# Redesigning a minibinder for cyclic pyranopterin monophosphate synthase

The target is cyclic pyranopterin monophosphate synthase from Actinomycetes, an enzyme of molybdenum cofactor biosynthesis.

Target sequence: MARASEASKASPTRASQESRSDTLSHVDERGAARMVDVSAKGATKRTAVAAGALRTSPQVAALISAGGLPKGDALATARVAGILAAKRTSDLIPLCHQLALTGVDVDFAVGESDVEITATVRSTDRTGVEMEALTAVSVAGLALYDMIKAVDPAARIDDIRVLRKEGGKTGSWVR

The binder is a 68-residue miniprotein that meets it with three helices and their connecting loops.

Starting sequence: GLTEAEREQARAKKEVDEELLKMSDDDLLAAAKEIAGSGKHAKNPEEINALLMEFIEEAARNGHHHHH

Backbone model:
């Protein structure tokens, strides 16, 4: 289910003063001081995994596997494009801030008539990296399509979704 | 689990991805364009990593060490 992320900035400041008198009062000064003392309190290790697929023909899947496409290697091209896309997510997705990514892995599994795409993104930061993982998958899919469209213009990119995210206040989520 | 060969491939892939992530955005885009138009292909994971390392090293050599 979707969560309203924008409401948290204004409400938590006022709500946390009220909540603090109720639950945190037993260790107020220590609890509050600890929250203030940890400059990286919200910056934790974050991981997100997203997946998607290029749906195509058995002919295209064979060409990708055998290295038979006329332009160049589709998987190498798409891997680099996906990594670049993860780094550039804040340029494309208006509510995303730029993050210092500590890892981006883009993996492919070539099936009979599809290519499964998986992106794993890591950072140490205050926000999660699921948007970066989704962007990497999406653009890797676009790069694959561009490399194969002369053979199969009817190919589709679908099934783009987050598989897993870890870290932060909400803990881990797995599909 | 994984065989020793599969573990070594995973380590090599991670090292290549780490090198790619360190590249500037301009160099990364240039590498992607070069790969896409090169006519060069890889037939297995070791060849993909070697191909990518070739373009990473070429970008470092041909990049702009210049100038002011």
């Amino acid at each position: 289910m979707a969560r309203a992320s924008e409401a948290s900035k204004a409400s938590p400041t006022r709500a946390s003063q009220e909540s603090r008198s109720d639950t945190l009062s037993h260790v107020d000064e220590r609890g509050a001081a600890r929250m203030v003392d940890v400059s990286a309190k919200g910056a934790t290790k974050r991981t997100a995994v997203a997946a998607g697929a290029l749906r195509t023909s058995p002919q295209v899947a064979a060409l990708i596997s055998a290295g038979g496409l006329p332009k160049g290697d589709a998987l190498a091209t798409a891997r680099v494009a996906g990594i670049l896309a993860a780094k550039r997510t804040s340029d494309l997705i208006p509510l995303c801030h730029q993050l210092a990514l500590t890892g981006v892995d883009v993996d492919f599994a070539v099936g009979e008539s599809d290519v499964e795409i998986t992106a794993t993104v890591r950072s140490t930061d205050r926000t999660g990296v699921e948007m970066e993982a989704l962007t990497a998958v999406s653009v890797a899919g676009l790069a694959l399509y561009d490399m194969i469209k002369a053979v199969d213009p009817a190919a589709r990119i679908d099934d783009i979704r987050v598989l897993r995210k870890e870290g932060g206040k909400t803990g881990s989520w797995v599909r | 689990g994984l065989t020793e060969a599969e573990r070594e491939q995973a380590r090599a892939k991670k090292e290549v991805d780490e090198e790619l992530l360190k590249m500037s955005d301009d160099d990364l885009l240039a590498a992607a364009k070069e790969i896409a138009g090169s006519g060069k292909h890889a037939k297995n994971p070791e060849e993909i990593n070697a191909l990518l390392m070739e373009f990473i090293e070429e970008a470092a050599r041909n990049g702009h060490h210049h100038h002011h």

The site centers on a target helix carrying A76, R79, V80, I83, L84, K87 and R88. A loop running from G67 to D73 precedes that helix, and a strand from T102 to D107 lies alongside it.

All structures and binding outcomes here are computed, not measured in the lab. Each step makes substitutions in the parent, the best design so far, and they are carried forward only if the prediction improves.

## Step 1: L21D

Replacing L21 with aspartate is expected to hurt. In the parent, this helix 1 leucine nestles against the target's K87 and the stretch from L101 to V104, while its backbone hydrogen-bonds to K87. Aspartate touches G103 and bonds to the V104 backbone, but gives up the rest. The new polar contact probably cannot repay the lost hydrophobic packing.

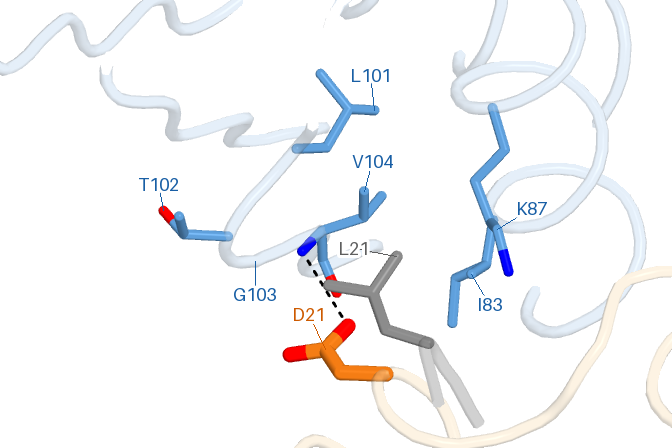
Binder substitution L21D near target K87 and L101 to V104, with the old side chain gray, the new one orange and target residues blue. Here and below, any dashes link polar atoms that lie close in one sampled model; some don't hold up in repeat predictions, and the text doesn't count them.

## Step 2: D17W, L20M and M23Q

Predicted affinity falls sharply with D17W, L20M and M23Q together. The parent's D17 forms a salt bridge with target R79, L20 rests on target V80 and I83, and the backbone of loop residue M23 bonds to target K87. The variant cannot be placed reliably, so its contacts are unknown. Trading a charge pair for bulky tryptophan is one plausible cause, but any of the three could contribute.

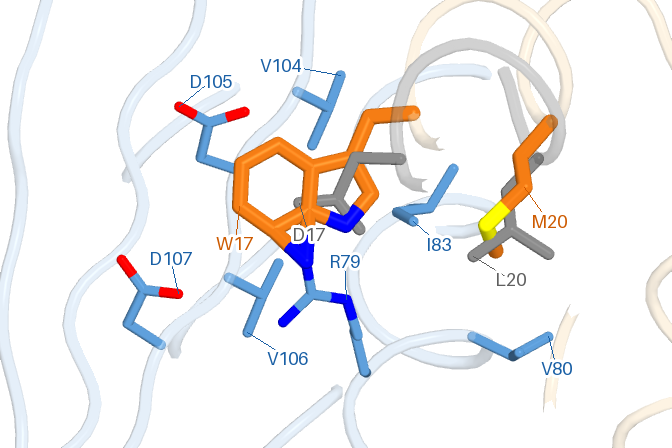
Binder substitutions D17W and L20M beside target R79, V80, I83 and V104 to D107.

## Step 3: D17T, L21D and K33R

The combination of D17T, L21D and K33R comes out behind in the prediction. Threonine hydrogen-bonds to target R79 in place of the salt bridge, and D21 again sheds most of leucine's packing. Binder K13 also loses touch with target R79 and V106. Position 33, in helix 2, makes no lasting contact with either side chain. Since L21D alone is already unfavorable, this says little about the other two.

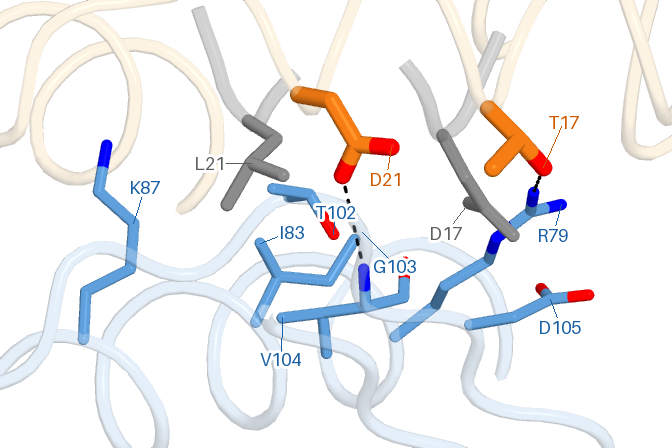
Binder substitutions L21D and D17T with target R79, I83, K87 and T102 to D105.

## Step 4: K13P

K13P is expected to hurt badly. Despite sitting near a like charge, the binder's lysine lies against target R79, bonds to the V106 backbone and forms a salt bridge with D107. Proline does none of this and, lacking an amide hydrogen, may also distort helix 1. Farther away, binder I48 and N49 lose their contacts with target L75 and R79, respectively.

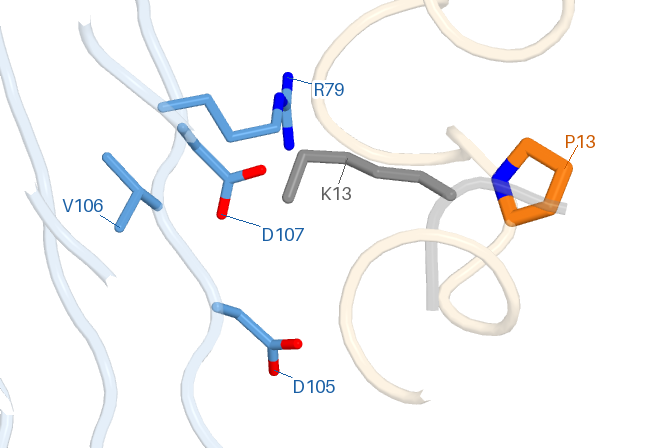
Binder substitution K13P near target R79 and D105 to D107.

## Step 5: D17Q, A36I and A42L

With D17Q, A36I and A42L, the design comes out far behind in the prediction. Glutamine removes the charge that pairs with target R79. The other substitutions enlarge small binder residues: A36 touches target M147, and A42 bonds through its backbone to target D73. Crowding is possible, but no dependable binding arrangement emerges to show it.

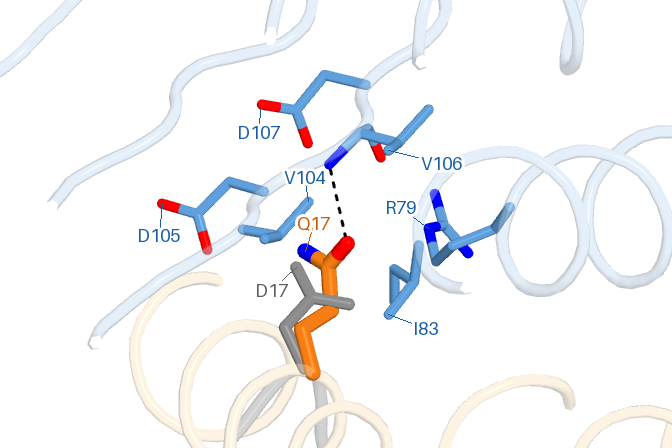
Binder substitution D17Q facing target R79, I83 and V104 to D107.

## Step 6: M23I

Swapping M23 for isoleucine makes predicted affinity fall steeply. The backbone hydrogen bond to target K87 survives, so the local contact offers no explanation. Elsewhere, binder K13 gains a salt bridge with target D105 but loses its packing on R79 and D107 and its bond to V106. Isoleucine branches right beside the backbone, which might strain this loop and shift helix 1.

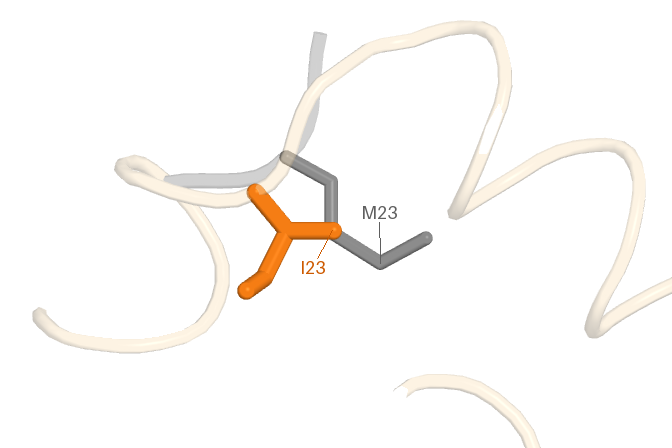
Binder substitution M23I, with no target residue near enough to draw.

## Step 7: M23L

M23L leaves predicted affinity essentially unchanged, so the parent stays. Leucine keeps the backbone bond to target K87, and binder K13 holds its contacts. Leucine and isoleucine are isomers, but leucine branches one carbon farther out. The contrast suggests that shape near the backbone matters more here than greasiness.

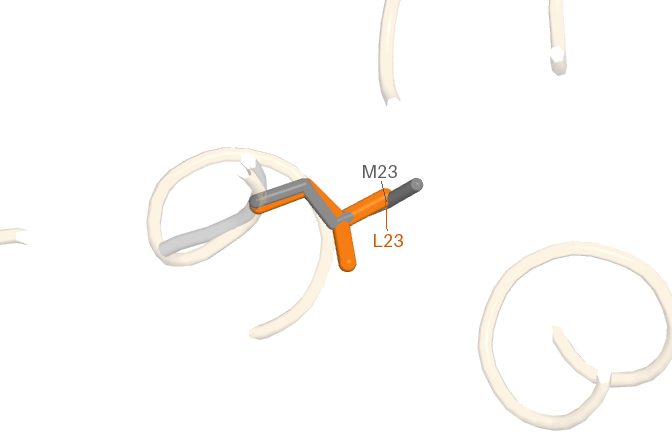
Binder substitution M23L, with no target residue in drawing range.

## Step 8: K43E

Reversing a charge with K43E makes no real difference in the prediction, and the substitution is not kept. The binder's loop lysine only grazes target S65 and A66, and glutamate finds no consistent partner. The position is probably too peripheral for its charge to matter much.

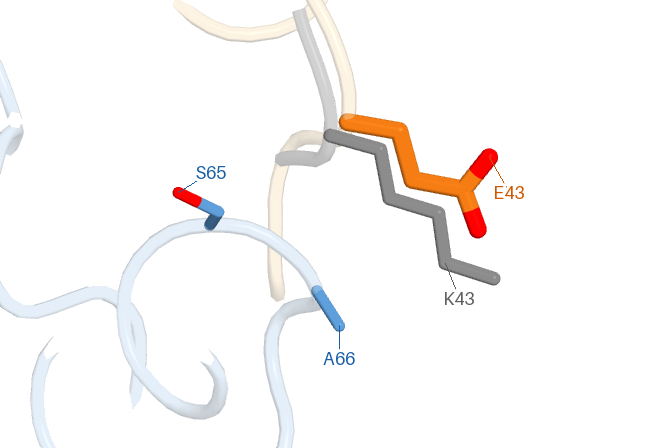
Binder substitution K43E beside target S65 and A66.

## Step 9: A36R

Predicted affinity falls with A36R. Like the alanine it replaces in helix 2, arginine touches target M147. It adds a salt bridge with target D146, but also brings positive charge close to target K71. Repulsion, extra bulk or both may outweigh the new pairing, a reminder to judge a salt bridge together with its surroundings.

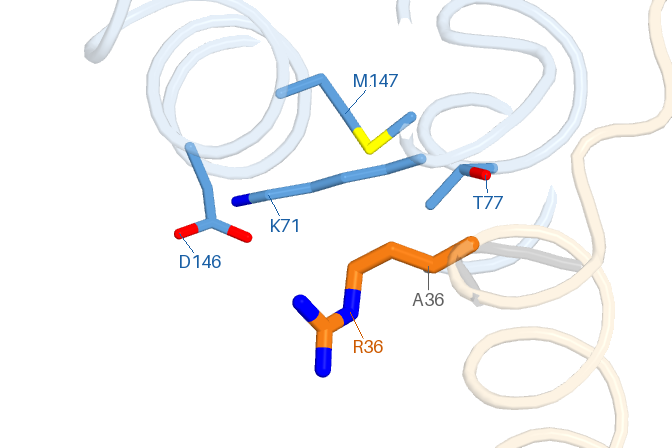
Binder substitution A36R among target K71, T77, D146 and M147.

## Step 10: V16E, S24P and G37V

Together, V16E, S24P and G37V are expected to hurt a great deal. The original binder residues merely brush target R79, K87 and K71, respectively. E16 and P24 make no persistent contact, V37 gains a backbone hydrogen bond with K71, and binder K13 stops packing on target D107. These modest shifts hardly explain so large a drop, which may instead involve the binder's own conformation.

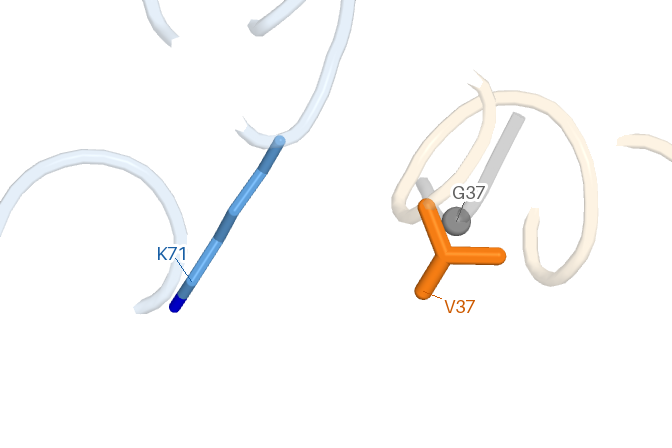
Binder substitution G37V next to target K71.

## Step 11: I48Q

I48Q is expected to help, and it becomes the new parent. In helix 3, isoleucine only packs against target L75. Glutamine leans on target A76 and hydrogen-bonds to R79, a residue already engaged by binder D17 and N49. Binder A36 also settles against target T77. Glutamine probably suits this mixed surface because its carbon stem can pack while its amide accepts a hydrogen bond from arginine.

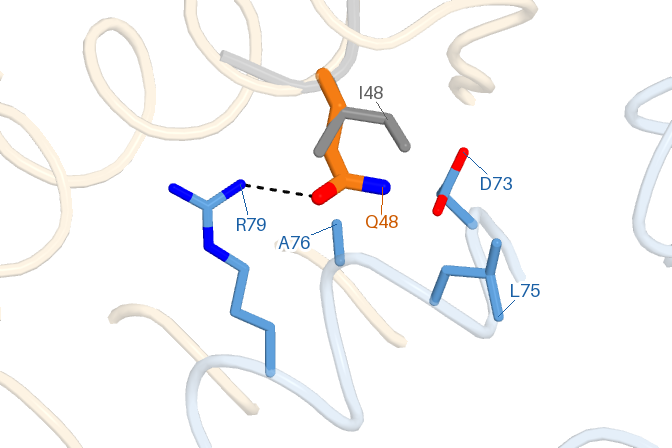
Binder substitution I48Q with target D73, L75, A76 and R79.

## Step 12: L21D

On the parent carrying Q48, L21D again comes out behind in the prediction. Aspartate makes the same contacts with target G103 and V104 in place of leucine's broad packing, and now sits near the like-charged target D105. Binder K13 also loses its bond to target V106. The preference for leucine holds in both backgrounds.

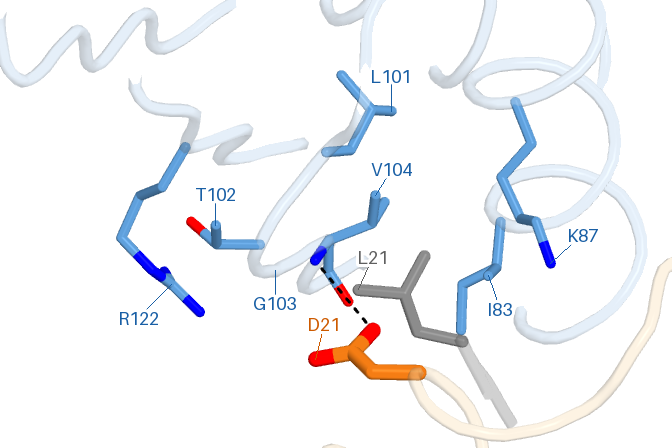
Binder substitution L21D near target I83, K87, L101 to V104 and R122.

## Step 13: L29Y, A32P and G37M

Predicted affinity falls when L29Y, A32P and G37M enter helix 2. Tyrosine keeps leucine's contact with target L84, proline adds T77 to alanine's contact with V80, and methionine loses the glancing touch on K71. Meanwhile, binder I35 comes away from target A76 and T77, and binder A36 leaves T77. A mid-helix proline could cause such a displacement, though it is not tested alone.

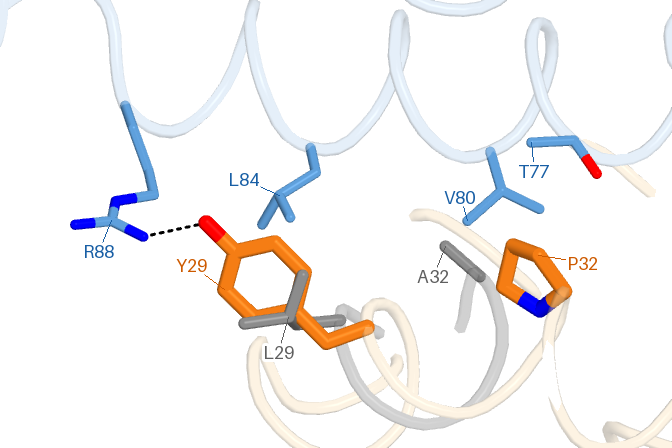
Binder substitutions A32P and L29Y along target T77, V80, L84 and R88.

## Step 14: D25P, G37N and P45E

D25P, G37N and P45E come out ahead in the prediction, and all three join Q48 in the new parent. Proline gives up aspartate's salt bridges with target K87 and R88 and its contact with L84. It packs against K87 and R88 instead, while binder D26 takes over the pairing with R88. Position 25 begins helix 2, where proline is usually well tolerated.

N37, like the glycine before it, only skims target K71, but the backbone of binder A36 gains hydrogen bonds to target G72 and T77. In helix 3, E45 approaches the like-charged target D107, where proline had no regular contact. Better seating of helix 2 may explain the gain, but no single substitution can take the credit.

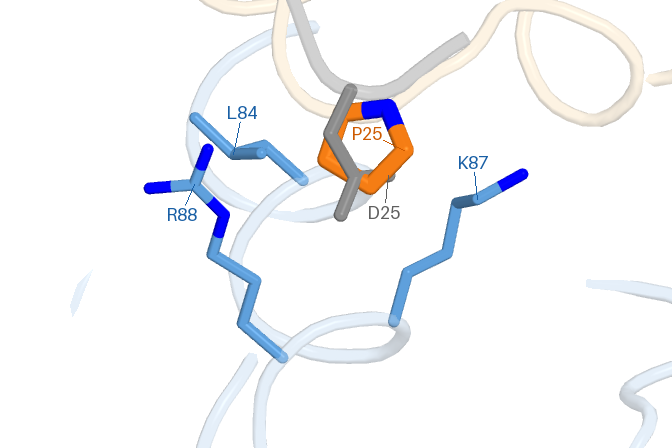
Binder substitution D25P against target L84, K87 and R88.

## Step 15: L20Q, D26S and L29F

L20Q, D26S and L29F put the design far behind its parent in the prediction. Glutamine brings polarity to where L20 covers target V80 and I83, serine removes the charge paired with target R88, and phenylalanine enlarges the residue on target L84. The modelled complex is too uncertain to tell which matters.

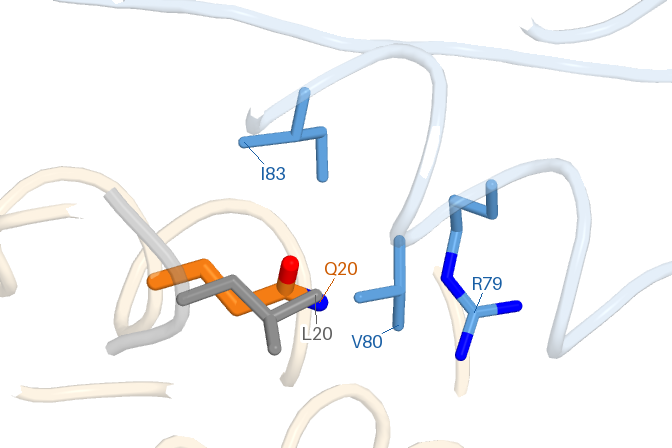
Binder substitution L20Q near target R79, V80 and I83.

## What this target wants

The best design is the one from step 14, carrying D25P, G37N, P45E and I48Q. Its interface is modelled with confidence, and it comes out far ahead of the start in the prediction.

Final sequence: GLTEAEREQARAKKEVDEELLKMSPDDLLAAAKEIANSGKHAKNEEEQNALLMEFIEEAARNGHHHHH

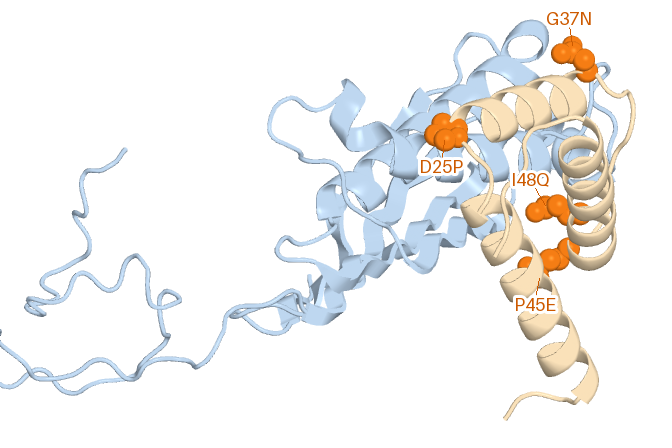
The final complex, with the target pale blue, the binder pale orange and side chains that differ from the start as orange spheres.

The predictions favor a hydrophobic center. Binder L20, L28, L29 and A32 cover target V80, I83 and L84, while L52 rests on A76 and R79. Leucine at binder position 21, beside the target strand, is consistently preferred to aspartate.

Around that center, they favor well-placed polar partners. Binder D17, Q48 and N49 surround target R79, binder K13 reaches V106 and D107, and binder D26 pairs with R88. Single substitutions support K13 and Q48 directly, while the case for the others rests on contacts and combined changes. The binder's stretch from A36 to A42 grips the target loop largely through backbone hydrogen bonds, with H41 bonding to G67 and L69.

The predictions argue against aspartate at binder position 21, isoleucine at 23, arginine at 36 and proline at 13. Proline within a helix looks risky, although it is accommodated at the start of helix 2. Leucine at 23 and glutamate at 43 appear neutral.